Client: The target is a sigma factor-like helix-turn-helix DNA-binding protein from Acidithiobacillus.

Target sequence: MARSSIIATPTQLAALLKRLRLDHALTQKQLGEKMGLSQERISVIESHPEKLSIDQFLTVLMVLDARMEIRTGSSAVADTGNDEAEPW

Starting nanobody: QVQLQESGGGLVQPGGSLRLSCAASGLFAIPLAASWYRQAPGKERELVATTNFFGDETQYADSVKGRFTISRDNAKNTVSLQMNSLKPEDTAVYYCNLRLPVRGGYEDYWGQGTQVTVSS

Predicted complex (target, then binder):
Amino acid sequence: MARSSIIATPTQLAALLKRLRLDHALTQKQLGEKMGLSQERISVIESHPEKLSIDQFLTVLMVLDARMEIRTGSSAVADTGNDEAEPW
Amino acid sequence: QVQLQESGGGLVQPGGSLRLSCAASGLFAIPLAASWYRQAPGKERELVATTNFFGDETQYADSVKGRFTISRDNAKNTVSLQMNSLKPEDTAVYYCNLRLPVRGGYEDYWGQGTQVTVSS
């Protein structure tokens, strides 16, 4: 059931965070309760994830049971297979 | 693994000041929240101060507003409580609490506590 996404732009990142929350059947308010944040603050995070620091972004991923993987140009093998793998 | 160590407690006269510090080791992520609690003998543990994931919103118990200030320094992995204008009613064991992310949620971590005594 592992899924991976290609993220190259802030718009794609925003779409990813929303998708991850919805995959867990969480409202923005419910995610806020997990993170100690208001629903409005979660909405801002999902709309403008590029304003998070790296450590904040990684923390959000952890709460959403996700992790970031970096594929390099010489690595075509990943846990999800290499059917979409390309040199970066 | 994650360990929290409070320091800075002690005996102080009314009107005095103390600065509590909570040093965290073994952190694997930035805290979702950082808080100070206190418990006086025979009383329930109560929230004193808390700060959010971004460190830009704080909340205080009514009994300490204007006298206490919570701060966190993610670079140093510390949480501090500046306590000014101390009163005998502030006498308690003070505990540091960090809410840390885990996969799919969070867990709370606690220090062992530091004694603050305010008396003449």

Consultant: All structures and outcomes here are computed predictions, untested by experiment.

Client: Numbering sequentially along each chain, the first trial changes binder tyrosine 106 to phenylalanine. This CDR3 tyrosine rests against target Lys34. What happens?

Consultant: Predicted affinity is essentially unchanged, so the starting design remains the running best. The new ring only grazes Lys34, suggesting that neither the hydroxyl nor close packing matters much here.

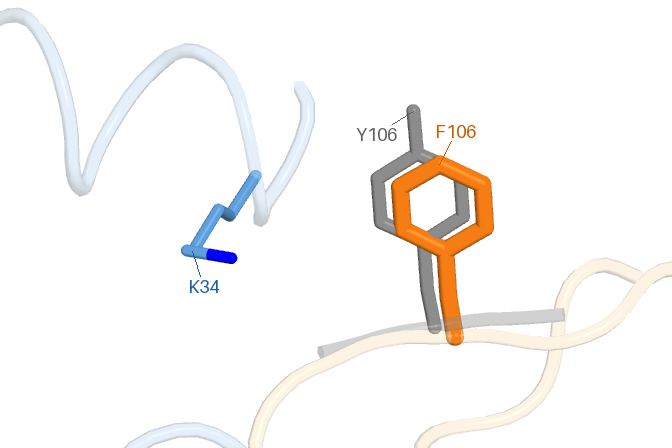
Tyrosine 106 to phenylalanine beside target Lys34, with the old side chain gray, the new one orange and target residues blue. In every panel, a dashed line is a polar contact in that particular model; the text goes by what most predictions agree on, which may be fewer bonds.

Client: What about isoleucine 30 to glutamate, in CDR1? The isoleucine touches target Asp55, Gln56 and Thr59.

Consultant: This is computed to be unfavorable. Glutamate finds no lasting contact, perhaps because it replaces nonpolar packing with a negative charge near the target's acidic Asp55.

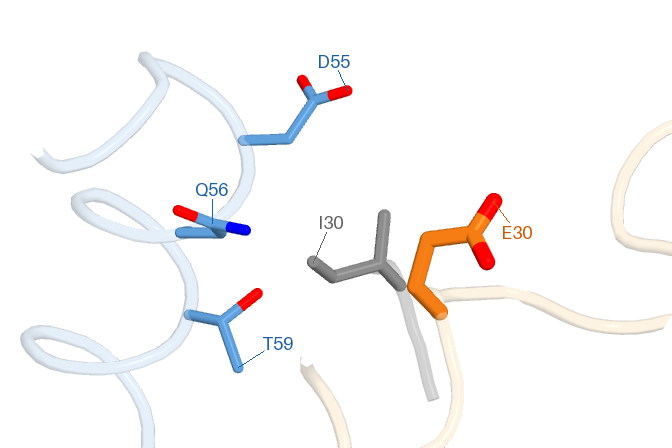
Isoleucine 30 to glutamate, with target Asp55, Gln56 and Thr59.

Client: And proline 101 to leucine, where CDR3 lies against target Thr59 and Met62?

Consultant: Predicted affinity decreases sharply. The nanobody cannot be placed reliably, so there are no new contacts to interpret. Proline restricts its backbone and may hold this loop in shape.

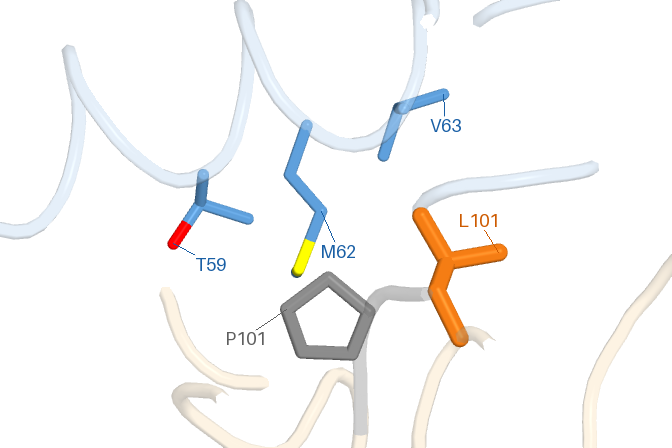
Proline 101 to leucine, with target Thr59, Met62 and Val63.

Client: Next is phenylalanine 54 to tryptophan, in CDR2. The phenylalanine sits among target Leu37, Arg41, Ile45, Leu52 and Gln56.

Consultant: The mutation is expected to reduce affinity. Tryptophan reaches target Met35, Thr59 and Val60 but leaves Arg41. Meanwhile, binder Phe53 loses target Met35 and Leu37, and binder Ile30 loses target Gln56. The larger ring seems to gain contacts at its neighbors' expense.

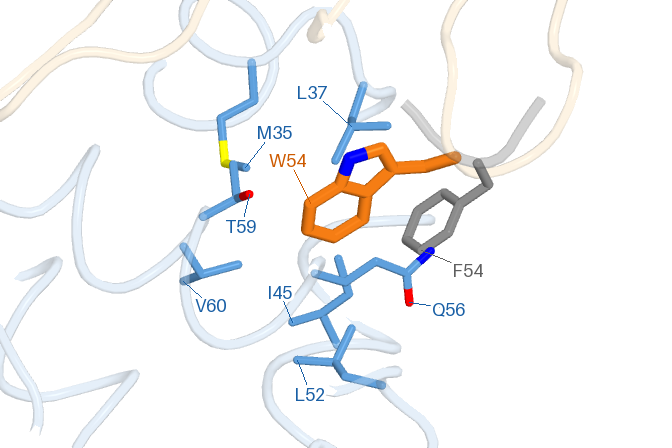
Phenylalanine 54 to tryptophan, with target Met35, Leu37, Ile45, Leu52, Gln56, Thr59 and Val60.

Client: How does phenylalanine 54 to leucine fare in that same pocket?

Consultant: Predicted affinity decreases. Leucine retains only target Leu37, although binder Phe53 picks up target Val60. Leucine is hydrophobic but probably too small to fill the space.

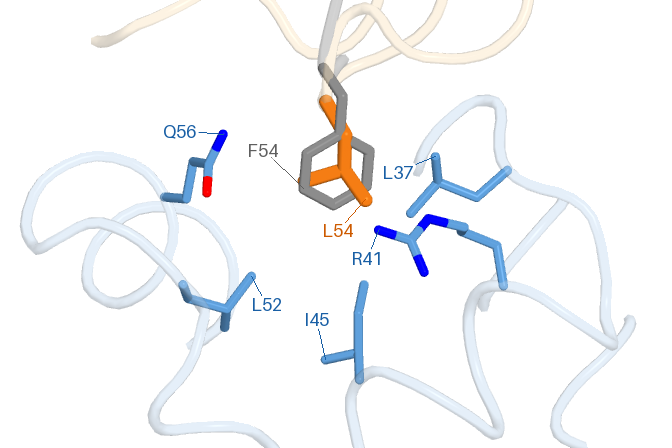
Phenylalanine 54 to leucine, with target Leu37, Arg41, Ile45, Leu52 and Gln56.

Client: What of asparagine 52 to isoleucine? This CDR2 asparagine leans on target Leu37.

Consultant: It is predicted to be very harmful, and no dependable binding arrangement emerges. A nonpolar neighbor does not guarantee that a nonpolar replacement fits: asparagine may support the CDR2 turn in a way that branched isoleucine cannot.

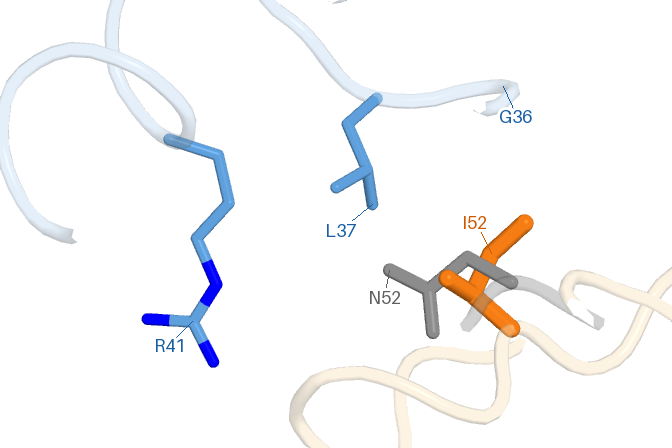
Asparagine 52 to isoleucine, with target Gly36, Leu37 and Arg41.

Client: Then comes alanine 29 to glycine, in CDR1. The alanine only brushes target Thr59 and Met62.

Consultant: Predicted affinity increases, and this becomes the running best. Glycine makes equally faint contact, but binder Ile30 gains a hydrogen bond from its backbone to target Thr59. Binder Phe53 reaches target Val60, and binder Arg99 hydrogen bonds to the backbone of target Lys34. Glycine's flexibility may let the surrounding loops settle more closely.

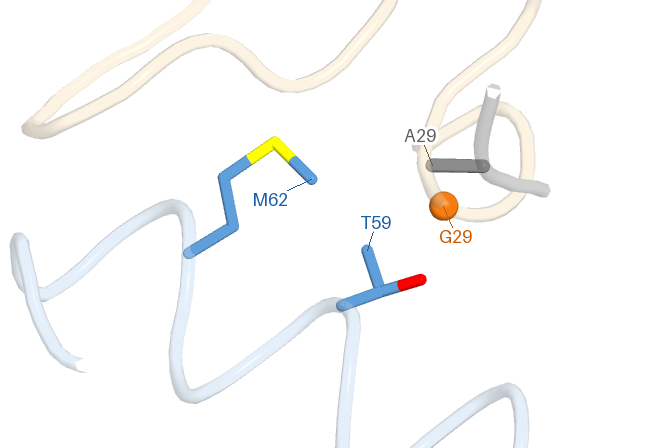
Alanine 29 to glycine, with target Thr59 and Met62.

Client: With Gly29 carried forward, what does proline 101 to leucine do at its contact with target Thr59 and Met62?

Consultant: It is again computed to be strongly unfavorable, with no trustworthy placement of the binder. The altered CDR1 apparently does not relieve the need for proline in CDR3.

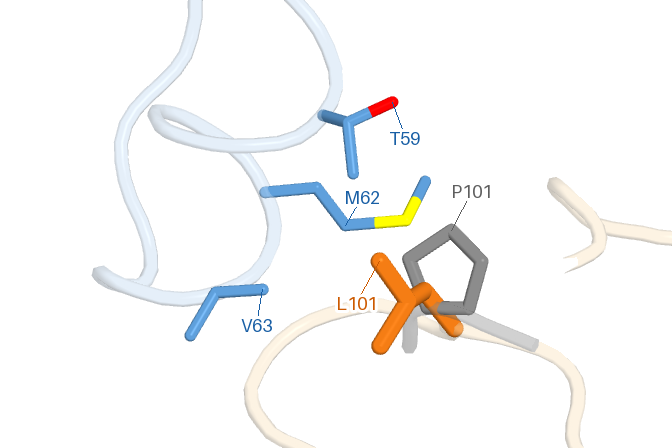
Proline 101 to leucine, with target Thr59, Met62 and Val63.

Client: And tyrosine 106 to phenylalanine on this background, where the tyrosine still meets target Lys34?

Consultant: It is predicted to be harmless, but brings no gain and is not kept. Phenylalanine maintains the contact, so the hydroxyl again looks dispensable.

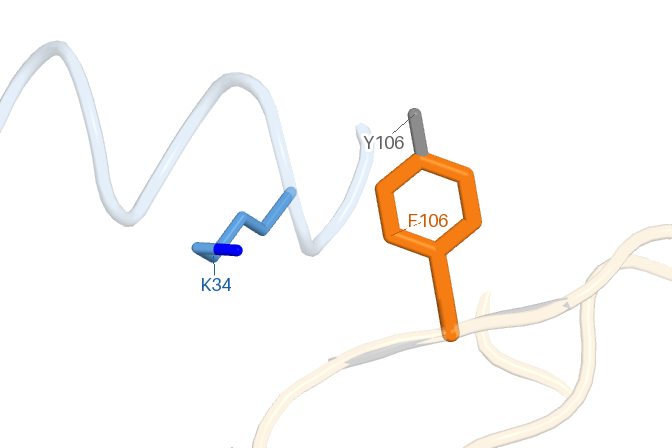
Tyrosine 106 to phenylalanine, with target Lys34.

Client: What about phenylalanine 53 to asparagine? This CDR2 ring touches target Met35, Leu37, Gln56, Thr59 and Val60.

Consultant: Predicted affinity decreases greatly. The ring's packing gives way to a backbone hydrogen bond with target Gln56. Binder Leu32 and Phe54 gain contacts, but binder Phe28 loses target Met62, and binder Ile30 loses target Gln56 and its bond to Thr59. A small polar residue probably leaves this largely hydrophobic patch poorly covered.

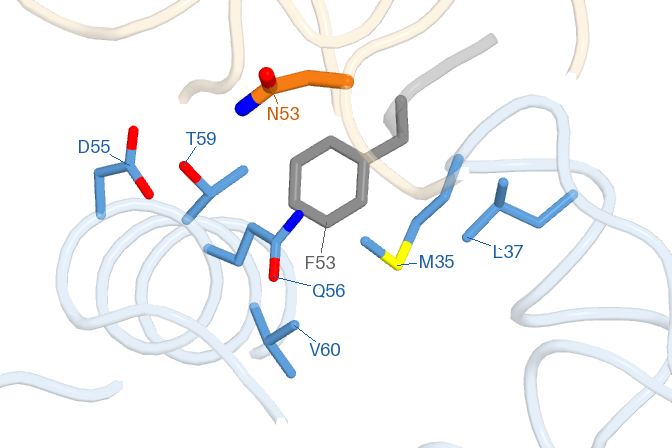
Phenylalanine 53 to asparagine, with target Met35, Leu37, Asp55, Gln56, Thr59 and Val60.

Client: Next is phenylalanine 54 to isoleucine, back in the pocket lined by target Leu37, Ile45 and Leu52.

Consultant: This is expected to reduce affinity substantially. Isoleucine touches only target Gln56, and binder Phe28, Ile30 and Phe53 also lose interactions. New hydrogen bonds from binder Glu57 to target Ser38 do not compensate. The pocket seems to need the reach of a flat ring.

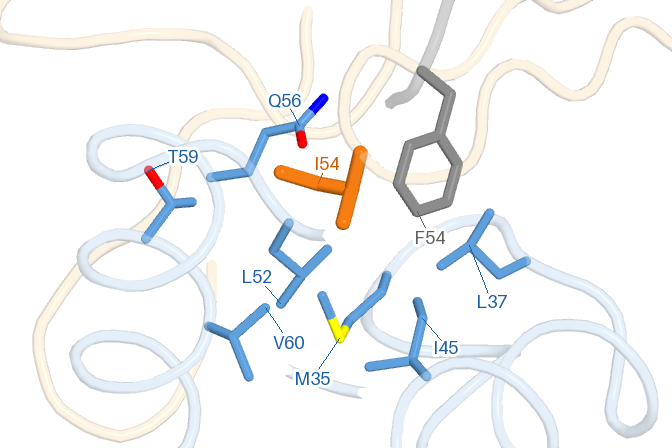
Phenylalanine 54 to isoleucine, with target residues including Leu37, Ile45, Leu52 and Gln56.

Client: How about phenylalanine 53 to leucine, on the patch around target Met35, Leu37 and Val60?

Consultant: That is computed to be unfavorable. Leucine merely skims target Met35, Gln56 and Thr59, suggesting that hydrophobicity cannot replace the ring's breadth.

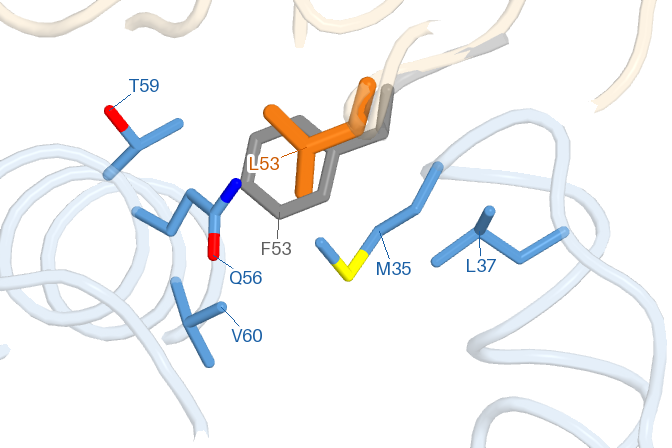
Phenylalanine 53 to leucine, with target Met35, Leu37, Gln56, Thr59 and Val60.

Client: And phenylalanine 53 to isoleucine, on the same patch?

Consultant: It is predicted to be harmful too. Isoleucine holds target Met35, Leu37 and Thr59 but misses Gln56 and Val60. Like the other replacements, it apparently cannot span the whole surface.

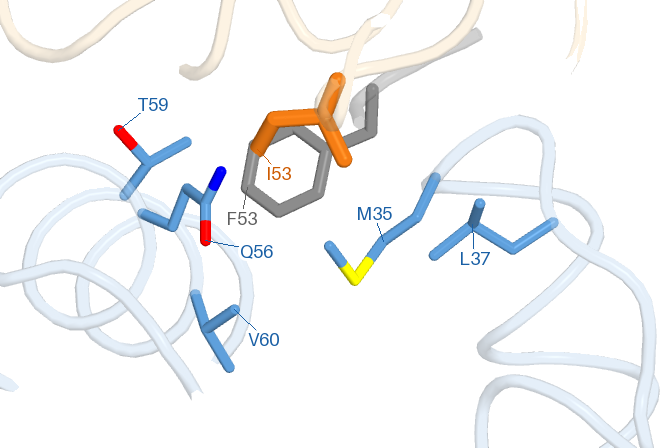
Phenylalanine 53 to isoleucine, with target Met35, Leu37, Gln56, Thr59 and Val60.

Client: What happens with glycine 104 to methionine? Here the CDR3 backbone hydrogen bonds to the backbone of target Met62.

Consultant: Predicted affinity holds about level, and the running best keeps glycine. Methionine reaches target His24 and Leu26, while its backbone bonds to target Lys34 and Val63 instead. However, binder Arg99 loses its hydrogen bonds to the target backbone, so gains and losses may cancel.

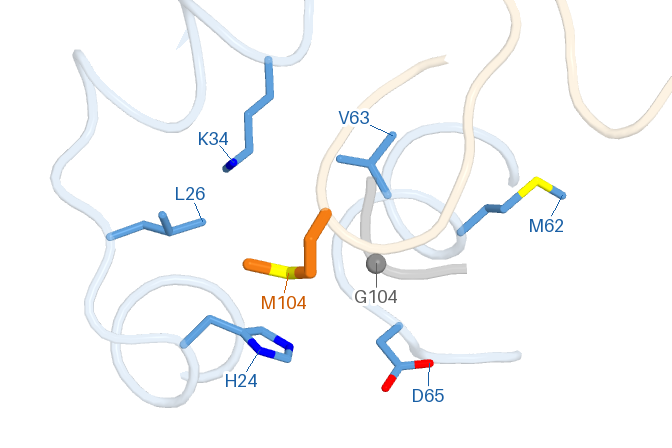
Glycine 104 to methionine, with target His24, Leu26, Lys34, Met62, Val63 and Asp65.

Client: And leucine 32 to alanine? This CDR1 leucine nestles against target Met35 and Val63.

Consultant: A large decrease in predicted affinity follows, and the modelled complex becomes too uncertain to read. Trimming the leucine plausibly leaves a gap between those nonpolar side chains.

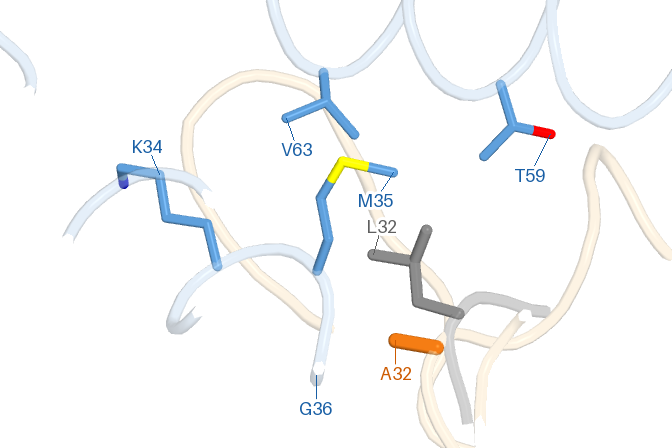
Leucine 32 to alanine, with target Lys34, Met35, Gly36, Thr59 and Val63.

Client: Next is arginine 99 to lysine, in CDR3. The arginine hydrogen bonds to the backbone of target Glu33 and Lys34.

Consultant: This is expected to enhance affinity, and it joins Gly29 in the running best. Lysine itself has no persistent target contact. The backbone of binder Gly104 trades its bond to target Met62 for bonds to Lys34 and Val63, while binder Tyr106 leaves Lys34. The loop may seat better, though the contacts do not clearly explain the gain.

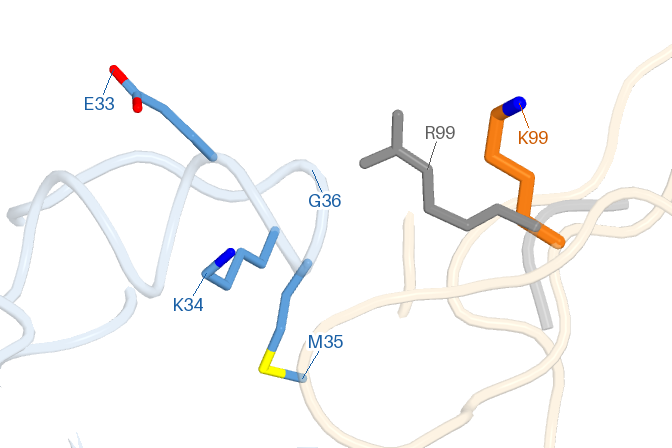
Arginine 99 to lysine, with target Glu33, Lys34, Met35 and Gly36.

Client: With both mutations in place, what about phenylalanine 54 to leucine? The ring still contacts target Leu37, Arg41, Ile45, Leu52 and Gln56.

Consultant: Here it is computed to be highly unfavorable. Leucine again keeps only target Leu37, and binder Phe28 loses target Met62. An underfilled pocket remains the likely cause.

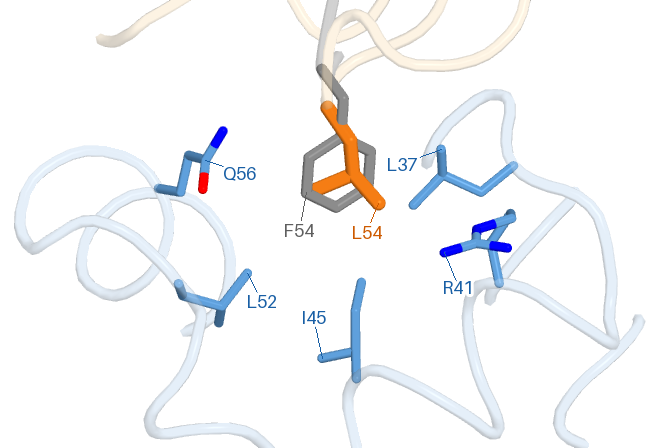
Phenylalanine 54 to leucine, with target Leu37, Arg41, Ile45, Leu52 and Gln56.

Client: Which design is best overall?

Consultant: The one combining alanine 29 to glycine with arginine 99 to lysine. Its predicted affinity is far above the starting design's, and its interface is modelled with confidence.

Final sequence: QVQLQESGGGLVQPGGSLRLSCAASGLFGIPLAASWYRQAPGKERELVATTNFFGDETQYADSVKGRFTISRDNAKNTVSLQMNSLKPEDTAVYYCNLKLPVRGGYEDYWGQGTQVTVSS

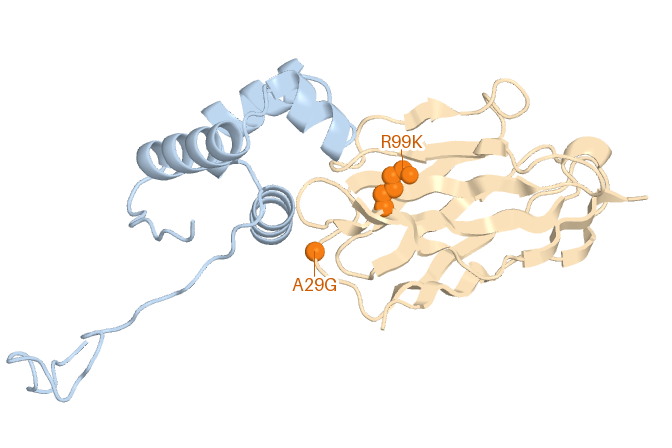
The final complex, with the target pale blue, the binder pale orange and the mutated positions 29 and 99 as orange spheres.

Client: So what does this target want from a binder?

Consultant: The predictions favor a closely fitted hydrophobic center. Binder Phe53 covers target Met35, Leu37 and Val60, while binder Phe54 fills the pocket by target Ile45 and Leu52. Nonpolar Ile30 and Leu32 in CDR1 extend that packing toward target Thr59 and Val63, and binder Asn52 and Pro101 are worth keeping, probably for loop shape. Salt bridges join binder Asp56 to target Arg41 and binder Arg103 to target Asp65, though no trial tests their value.

Around that center, the predictions favor glycine at binder position 29 and lysine at 99, both apparently acting indirectly, and tolerate methionine at 104 and phenylalanine at 106. They argue against a negative charge at 30, shortening 32, branched nonpolar replacements at 52 or 101, smaller side chains at 53 or 54, and a larger ring at 54.